Minibinder edits against dTDP-4-dehydrorhamnose 3,5-epimerase, worked through one design at a time

The target is a bacterial dTDP-4-dehydrorhamnose 3,5-epimerase, and the binder is a 63-residue minibinder.

Target sequence: MKPNPLSLPDLLDSVTKAVTRQAYAARKAIDGVVLDEARVHRGSDGAFAELLRLDEAGDAAGFESFRPVQWNWSVLEAGAVKAWHLHLSQDDLWIVPPTSTVLVGLVDLRRASPTVNESARLALGGGKCHRLWIPRGVAHGVANLGTTPQSLIYAMNQLFRSAADESDEWRLPADHFGAEFWQMDRN

Starting binder sequence: MSRYPWTRQEAFEVLDALVAQEGGKYTLEDLEKFPFFKQAAKAQGLDEARRLARAALEEFKRR

In silico complex, binder last:
Amino acid sequence: MKPNPLSLPDLLDSVTKAVTRQAYAARKAIDGVVLDEARVHRGSDGAFAELLRLDEAGDAAGFESFRPVQWNWSVLEAGAVKAWHLHLSQDDLWIVPPTSTVLVGLVDLRRASPTVNESARLALGGGKCHRLWIPRGVAHGVANLGTTPQSLIYAMNQLFRSAADESDEWRLPADHFGAEFWQMDRN
Amino acid sequence: MSRYPWTRQEAFEVLDALVAQEGGKYTLEDLEKFPFFKQAAKAQGLDEARRLARAALEEFKRR
């Protein structure tokens, strides 16, 4: 006769309030986020990559309905964390050149999303030219975990506005999801 | 418990990207000087951090 499995009520009362089940979380891709690579052509004289092409309507090839209107260059000093950024109507295309390595963090804050509350940590660059499309409602940040300044190039489909009633620049503190989001911690 | 715990794969991917950025020039001793390596060693133990760094160095050699 094969014994039946036990359940929590079959254990002593002093244990059942203390015991926890080991959780193994599987992380899912964040809905609508797109990550790809621009091809890097290398030779004895250096390297070349096409970062982004637009068609006649201004739509970015490879990123459906994305029409960039502003490009920015950002440098992170060693150890810097720039987080958290959130947009309600703006979408971003982040481009990490192959000469840089950054850690990108994402957290899906869209209530109606099938991946709400999902997160990602992405080590981008590192000899590859990564392109990361980030839809509105996904919180995003970037960290330099190396020892030298690192570049990030990004394009936006909305002009930056600084006036409070026009700005789409929303922030959460860098430690909003725990300081350990950016620093490896004991599990 | 962390709300967004680091996975072993995420830690590996950071080290892999750092190795690849410098064209595989780093030795294990070089990688041990990086702030991220020190965080990993503090969080998961020195032996585990070294295993991840060695895996990143080996992966680069395969490419």

Everything below, structures and outcomes alike, is computed by a model, and none of it has been tested at the bench.

The first design makes two edits to the starting binder, E10K in helix 1 and A43E in helix 3. It is predicted to bind much more weakly, so the start remains the current lead. In the lead, E10 forms a salt bridge with target R121, and A43 packs against M184 and D185. With the edits, the model no longer settles on a trustworthy pose. A likely reason is charge: K10 puts positive against positive R121, and E43 puts negative beside negative D185. The two edits come together, so neither can be blamed alone.

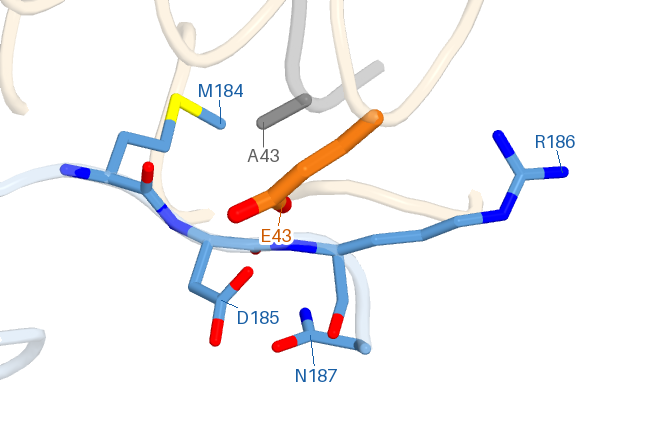
Close-up of A43E laid onto the earlier design's pose, with target M184, D185, R186 and N187; the old side chain is gray, the new one orange and the target blue. In every panel, a dashed line is a polar contact in that particular model; some don't hold up in repeat predictions, and the text doesn't count them.

Next come E10T and A20S, both in helix 1. The predicted effect is strongly negative, and the lead is unchanged. E10 is again the residue paired with target R121, while A20 only grazes G126. Threonine has no charge, so it cannot keep the salt bridge, which probably matters here. Once more the binder has no reliable placement, and the pair is not separated.

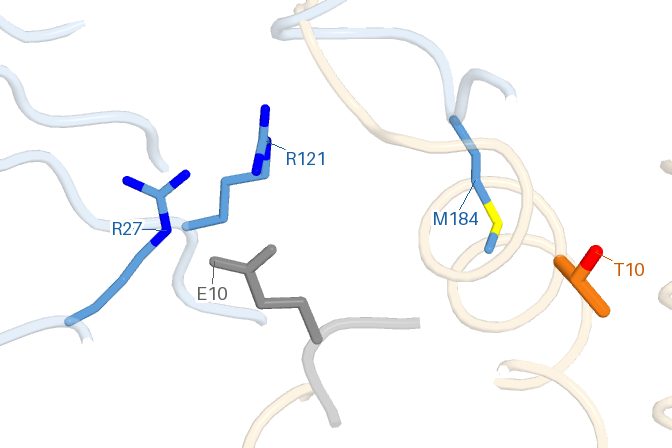
Close-up of E10T laid onto the earlier design's pose, with target R27, R121 and M184.

The third design carries A40T in helix 3 and R50K in helix 4. It is favored by the calculation, by a plain margin, and becomes the current lead, so both edits are carried forward. A40 has only slight contact with target M184, whereas T40 packs against it. Residue 50 has no steady target contact before or after. F34 gives up its packing on G146, a small cost. The larger side chain at 40 may help by covering more of M184, but R50K is not ruled out as a contributor.

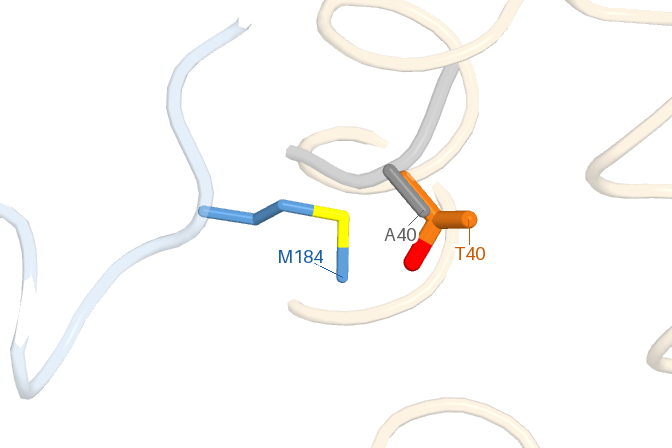
Close-up of A40T, with target M184.

Four edits arrive together in the next design: A11G in helix 1, F34L in a loop, and F36L and K42V in helix 3. It is expected to be a far weaker binder, and the lead stays put. In the lead, F34 packs on target T147, F36 packs on L145 and M184, and A11 and K42 make only light contact with M184 and R186. The variant has no dependable pose. Trading two aromatic rings for smaller leucines could well thin out the packing, but with four edits at once the loss belongs to the group.

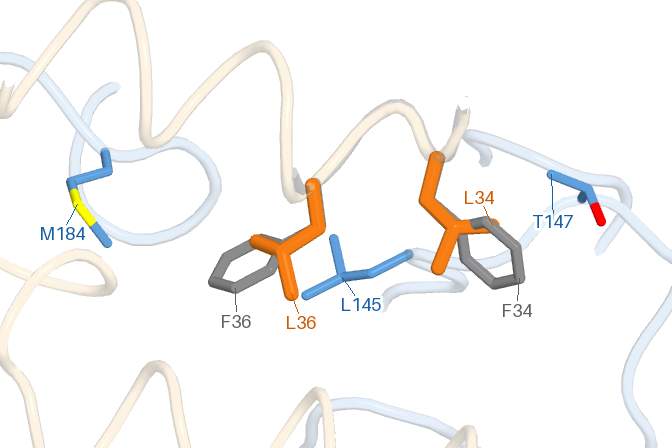
Close-up of F36L and F34L laid onto the earlier design's pose, with target L145, T147 and M184.

Another set of four follows: A11L, A20V and Q21E at and just after helix 1, plus Q39E in helix 3. The calculation disfavors it heavily, and the lead holds. Q21 is a busy residue in the lead. Its side chain hydrogen-bonds to the backbone of target T99 and to T101 and Q150, and it packs on T99 and S100. Q39 packs on Q183. Q21E adds a negative charge where a neutral side chain was well satisfied, which may be part of the problem, though A11L and A20V also add bulk at lightly touching positions. The binder's placement is lost, and no single edit is isolated.

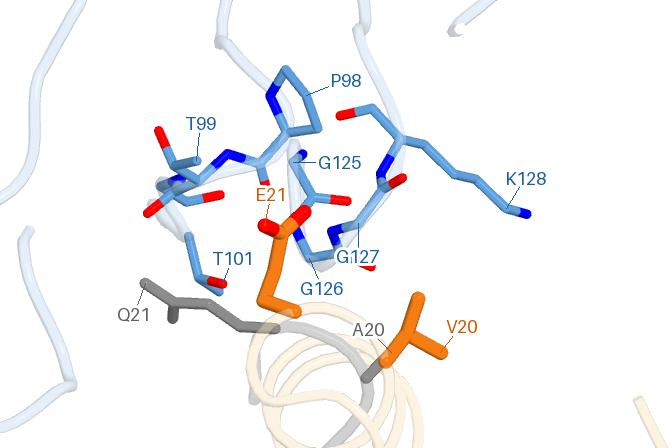
Close-up of Q21E and A20V laid onto the earlier design's pose, with target P98, T99, S100, T101, G125, G126, G127 and K128.

The sixth design has L18I in helix 1 and T40A in helix 3. It is predicted to be strongly deleterious, so neither edit is kept. L18 packs on target T101 and T40 on M184. T40A only restores the starting residue, and the start had a confident interface with A40. That makes L18I the likelier culprit, even though isoleucine is as greasy as leucine and about the same size. Shape may matter here, but the contacts do not show how.

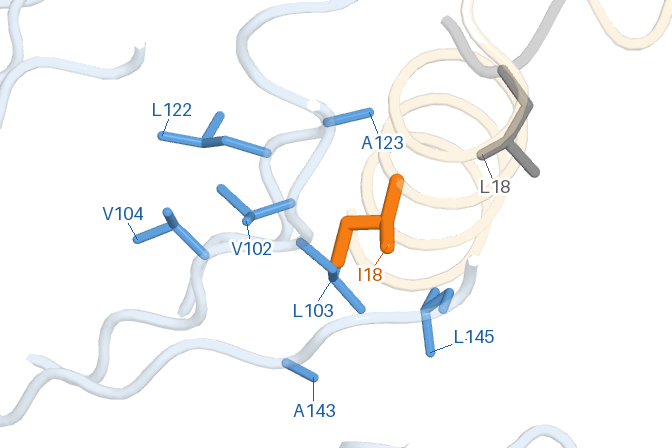
Close-up of L18I laid onto the earlier design's pose, with target V102, L103, V104, L122, A123, A143 and L145.

Now P5A, in the N-terminal loop, is combined with F60V in helix 4. This one is expected to be a stronger binder by a plain margin, and it becomes the current lead with both edits. The contacts do not readily explain why. P5 makes a backbone hydrogen bond to target R121, while A5 hardly reaches it, and F60 and V60 have no steady target contact. Elsewhere, Y4 loses a hydrogen bond to the backbone of N117 and W6 loses one to the backbone of F181, while Q39 and K42 both gain packing on D185.

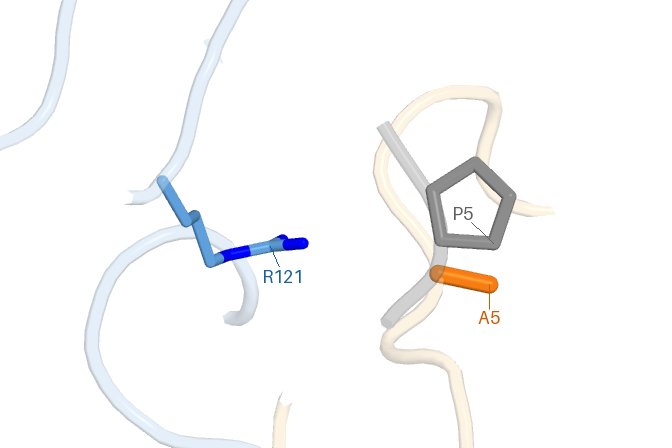
Close-up of P5A, with target R121.

R3K in the N-terminal loop and L18F in helix 1 make up the next design. It is predicted to bind much more weakly, and the lead stands. Yet on paper it looks richer. K3 gains a hydrogen bond to the backbone of target N117, and F18 packs on T101, L145 and G146 where L18 packs on T101 alone. The contact list does not account for the drop. It is a useful warning that more contacts need not mean a better predicted binder.

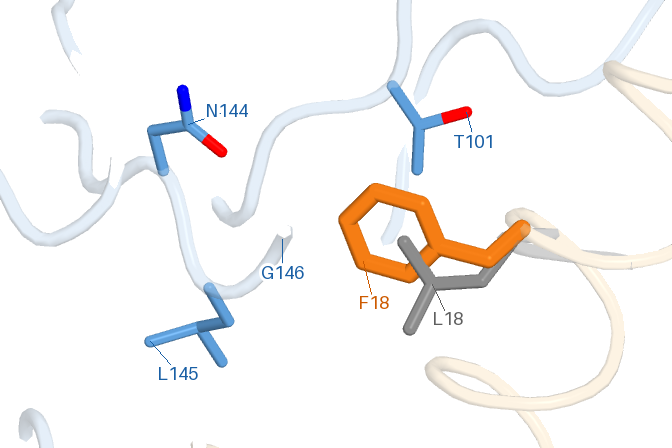
Close-up of L18F, with target T101, N144, L145 and G146.

Then E10R, A17V and L18F in helix 1 are joined by T40H in helix 3. The predicted effect is again strongly negative, and nothing is carried forward. E10 pairs with target R121, A17 makes a backbone hydrogen bond to T101, L18 packs on T101, and T40 packs on M184. No trustworthy pose remains. E10R sets two positive charges against each other, a plausible source of trouble, but L18F has already appeared in a failing design and could contribute as much.

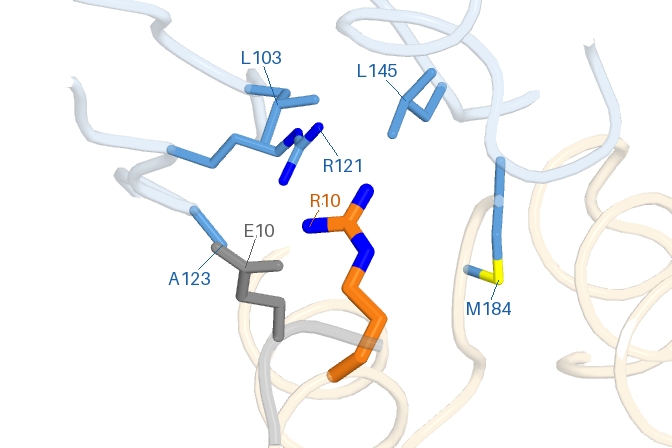
Close-up of E10R laid onto the earlier design's pose, with target L103, R121, A123, L145 and M184.

With A20S in helix 1 and K42R in helix 3, the prediction is neutral: about level with the current lead, which is retained. S20 grazes target G126 and G127 just as A20 does. R42 keeps K42's packing on D185 and adds a salt bridge to it, as suits a positive side chain beside an acid, but the gain does not show in the outcome. This also reflects back on the E10T and A20S design: since A20S is tolerated here, E10T is the more likely cause of that loss.

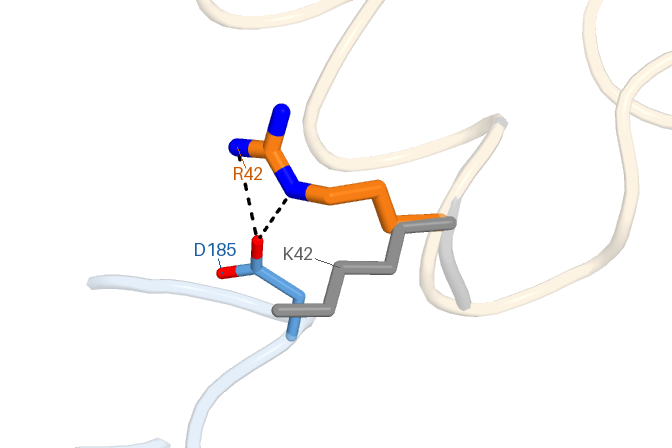
Close-up of K42R, with target D185.

Two aromatic residues in the N-terminal loop change next, through Y4Q and W6H. The calculation disfavors the design by a large margin, and the lead is unchanged. Y4 packs on target S119, F177 and F181, and W6 packs on L103, R121 and M184 while hydrogen-bonding to the backbone of E180. Glutamine and histidine are smaller and more polar, so they probably fill this largely greasy surface less well. The pose is lost, and the two edits cannot be told apart.

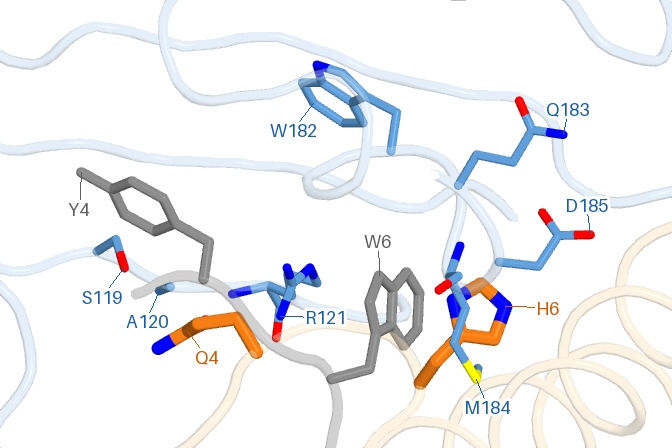
Close-up of W6H and Y4Q laid onto the earlier design's pose, with target S119, A120, R121, W182, Q183, M184 and D185.

R3K returns, this time with F34L, both in loops. The predicted effect is neutral, and the current lead is kept. K3 again hydrogen-bonds to the backbone of target N117, while L34 touches T147 more lightly than F34 does. Q39 and K42 lose their packing on D185, and K42 picks up a backbone hydrogen bond to R186. Gains and losses may simply offset each other. Because R3K is tolerated here, L18F looks the more likely cause of the earlier failure that paired them.

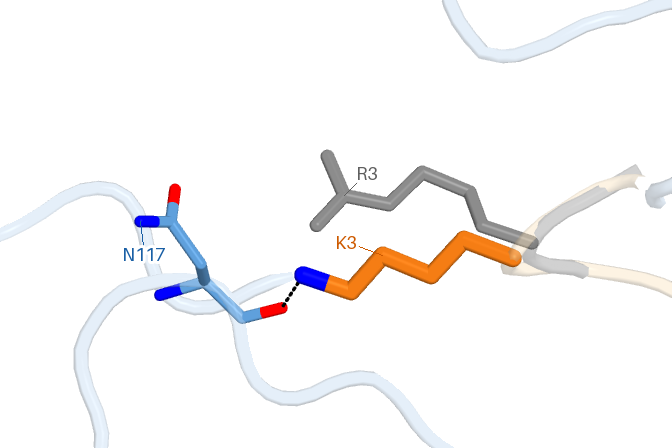
Close-up of R3K, with target N117.

The next design pairs L18E in helix 1 with F34T in the loop before helix 3. It is expected to be a much weaker binder, and the lead remains. L18 packs on target T101 and F34 on T147. Both edits replace a greasy side chain with a polar one, and L18E also adds a negative charge, which probably suits a packing position poorly. The binder is no longer placed with confidence, and the edits are not separated.

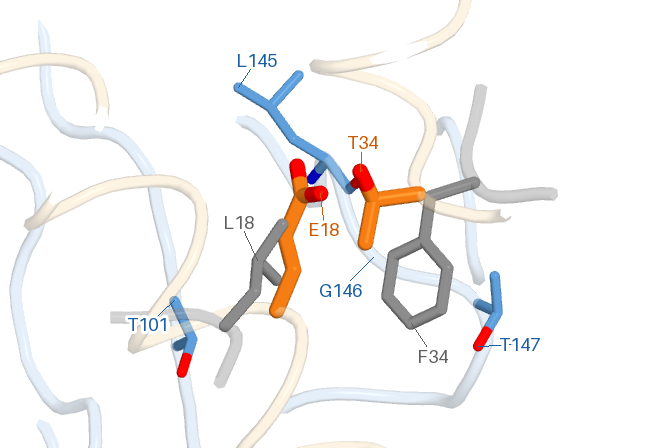
Close-up of L18E and F34T laid onto the earlier design's pose, with target T101, L145, G146 and T147.

E13K and L18F, both in helix 1, come next. They are predicted to be strongly deleterious together, so the lead does not move. E13 makes only slight contact with target A123, and L18 packs on T101. The pose becomes unreliable. L18F has now been part of three failing designs, which makes it the leading suspect, and E13K cannot be judged from this result.

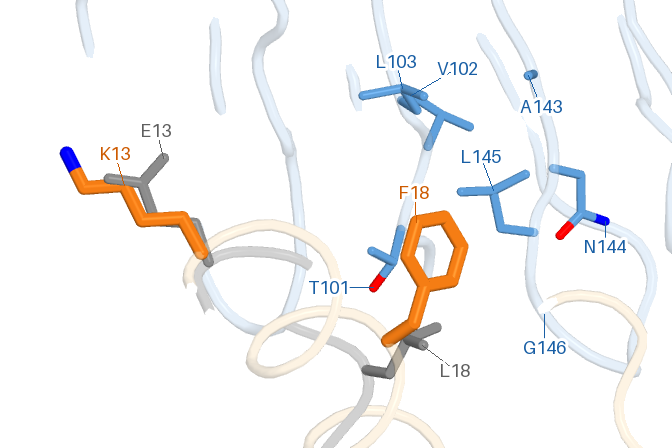
Close-up of L18F and E13K, with target T101, V102, L103, A143, N144, L145 and G146.

Y4S in the N-terminal loop is then tried with Q39L in helix 3. The design is predicted to bind far more weakly, and the lead stays. Y4 packs on target S119, F177 and F181. Q39 packs on Q183 and D185, and its side chain hydrogen-bonds to the backbone of M184. Serine is too small to replace the tyrosine ring, and leucine cannot make that hydrogen bond. Either loss could matter, and the model finds no dependable pose.

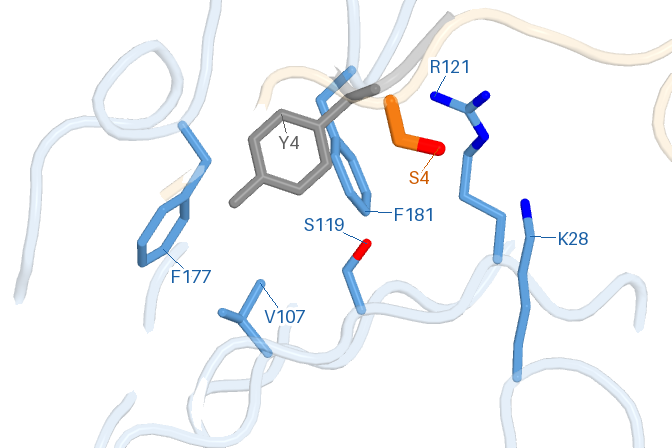
Close-up of Y4S, with target K28, V107, S119, R121, F177 and F181.

Four edits follow: R3K and F34L in loops, with K42R and Q44F in helix 3. The design is favored by a plain margin and becomes the current lead, carrying all four. K3 hydrogen-bonds to the backbone of target N117, R42 adds a salt bridge with D185, and F44 packs on M184 as Q44 did. W6 regains its hydrogen bond to the backbone of F181, A11 packs on M184, and Q39 loses its packing on Q183. The other three edits have each appeared in a neutral design, so Q44F, an aromatic ring against M184, may supply the gain, though the combination could matter too.

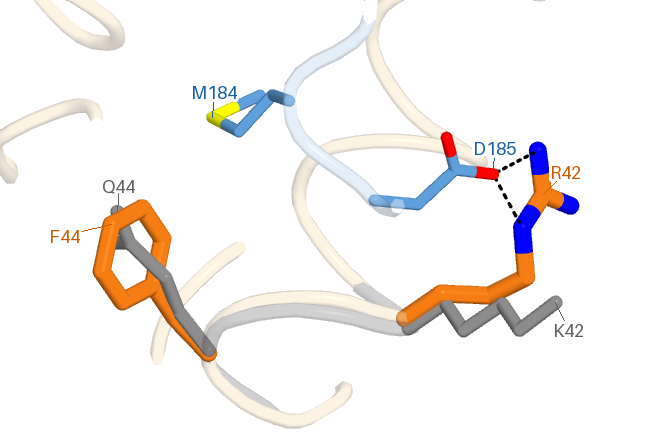
Close-up of K42R and Q44F, with target M184 and D185.

Last come L15F and A20G, both in helix 1. The predicted effect is positive, again by a plain margin, and both edits join the lead. Residue 15 has no steady target contact either way. G20 forms a backbone-to-backbone hydrogen bond with target G127, where A20 only grazes G126. Nearby, the unchanged E22 gains a salt bridge with R42 of the target, along with a backbone hydrogen bond to P98 and packing on it. E10 and A11 lose some packing. The small glycine may allow a closer approach, but L15F is not excluded.

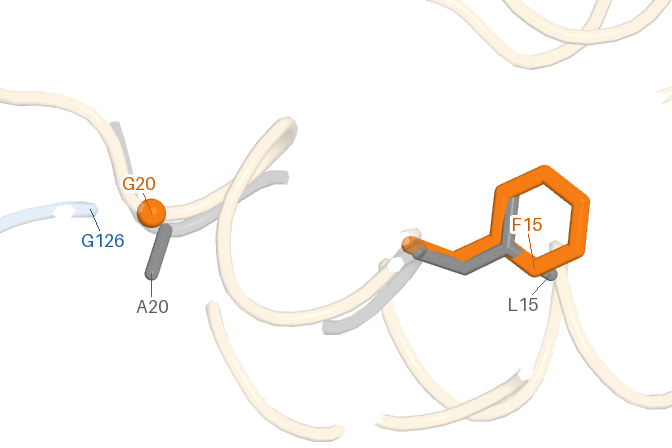
Close-up of A20G and L15F, with target G126.

This last design is the overall best, and it is predicted to be a far stronger binder than the start.

Final binder sequence: MSKYAWTRQEAFEVFDALVGQEGGKYTLEDLEKLPFFKQTARAFGLDEAKRLARAALEEVKRR

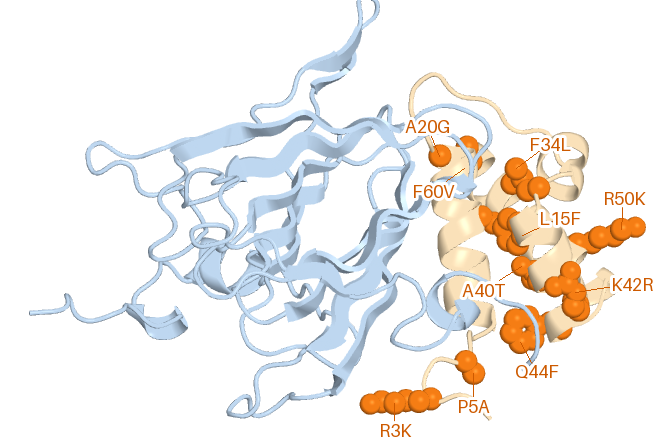
The whole final complex, with the target pale blue, the binder pale orange, and side chains that differ from the start shown as orange spheres.

What does this target want from a binder, according to the predictions? At position 18, keep leucine: isoleucine, phenylalanine and glutamate all appear only in failing designs, always with company. At position 10, keep the acid that pairs with target R121, since lysine, threonine and arginine all coincide with large losses. At 4 and 6, the predictions favor large aromatics, Y and W, over smaller polar residues, though only Y4 is changed in more than one design. Q21 and Q39 are best left as neutral, hydrogen-bonding side chains, on thinner evidence.

Around target M184, side chains with some bulk at 40 and 44, here T and F, sit in the improved designs. Near D185, a positive residue at 42 fits, and K and R seem interchangeable; an acid at 43 is a risk. Positions 3 and 34 are more forgiving, with K and L both tolerated. Glycine at 20 accompanies a gain beside G127. Above all, avoid reversing charge against R121, and do not trust a longer contact list by itself.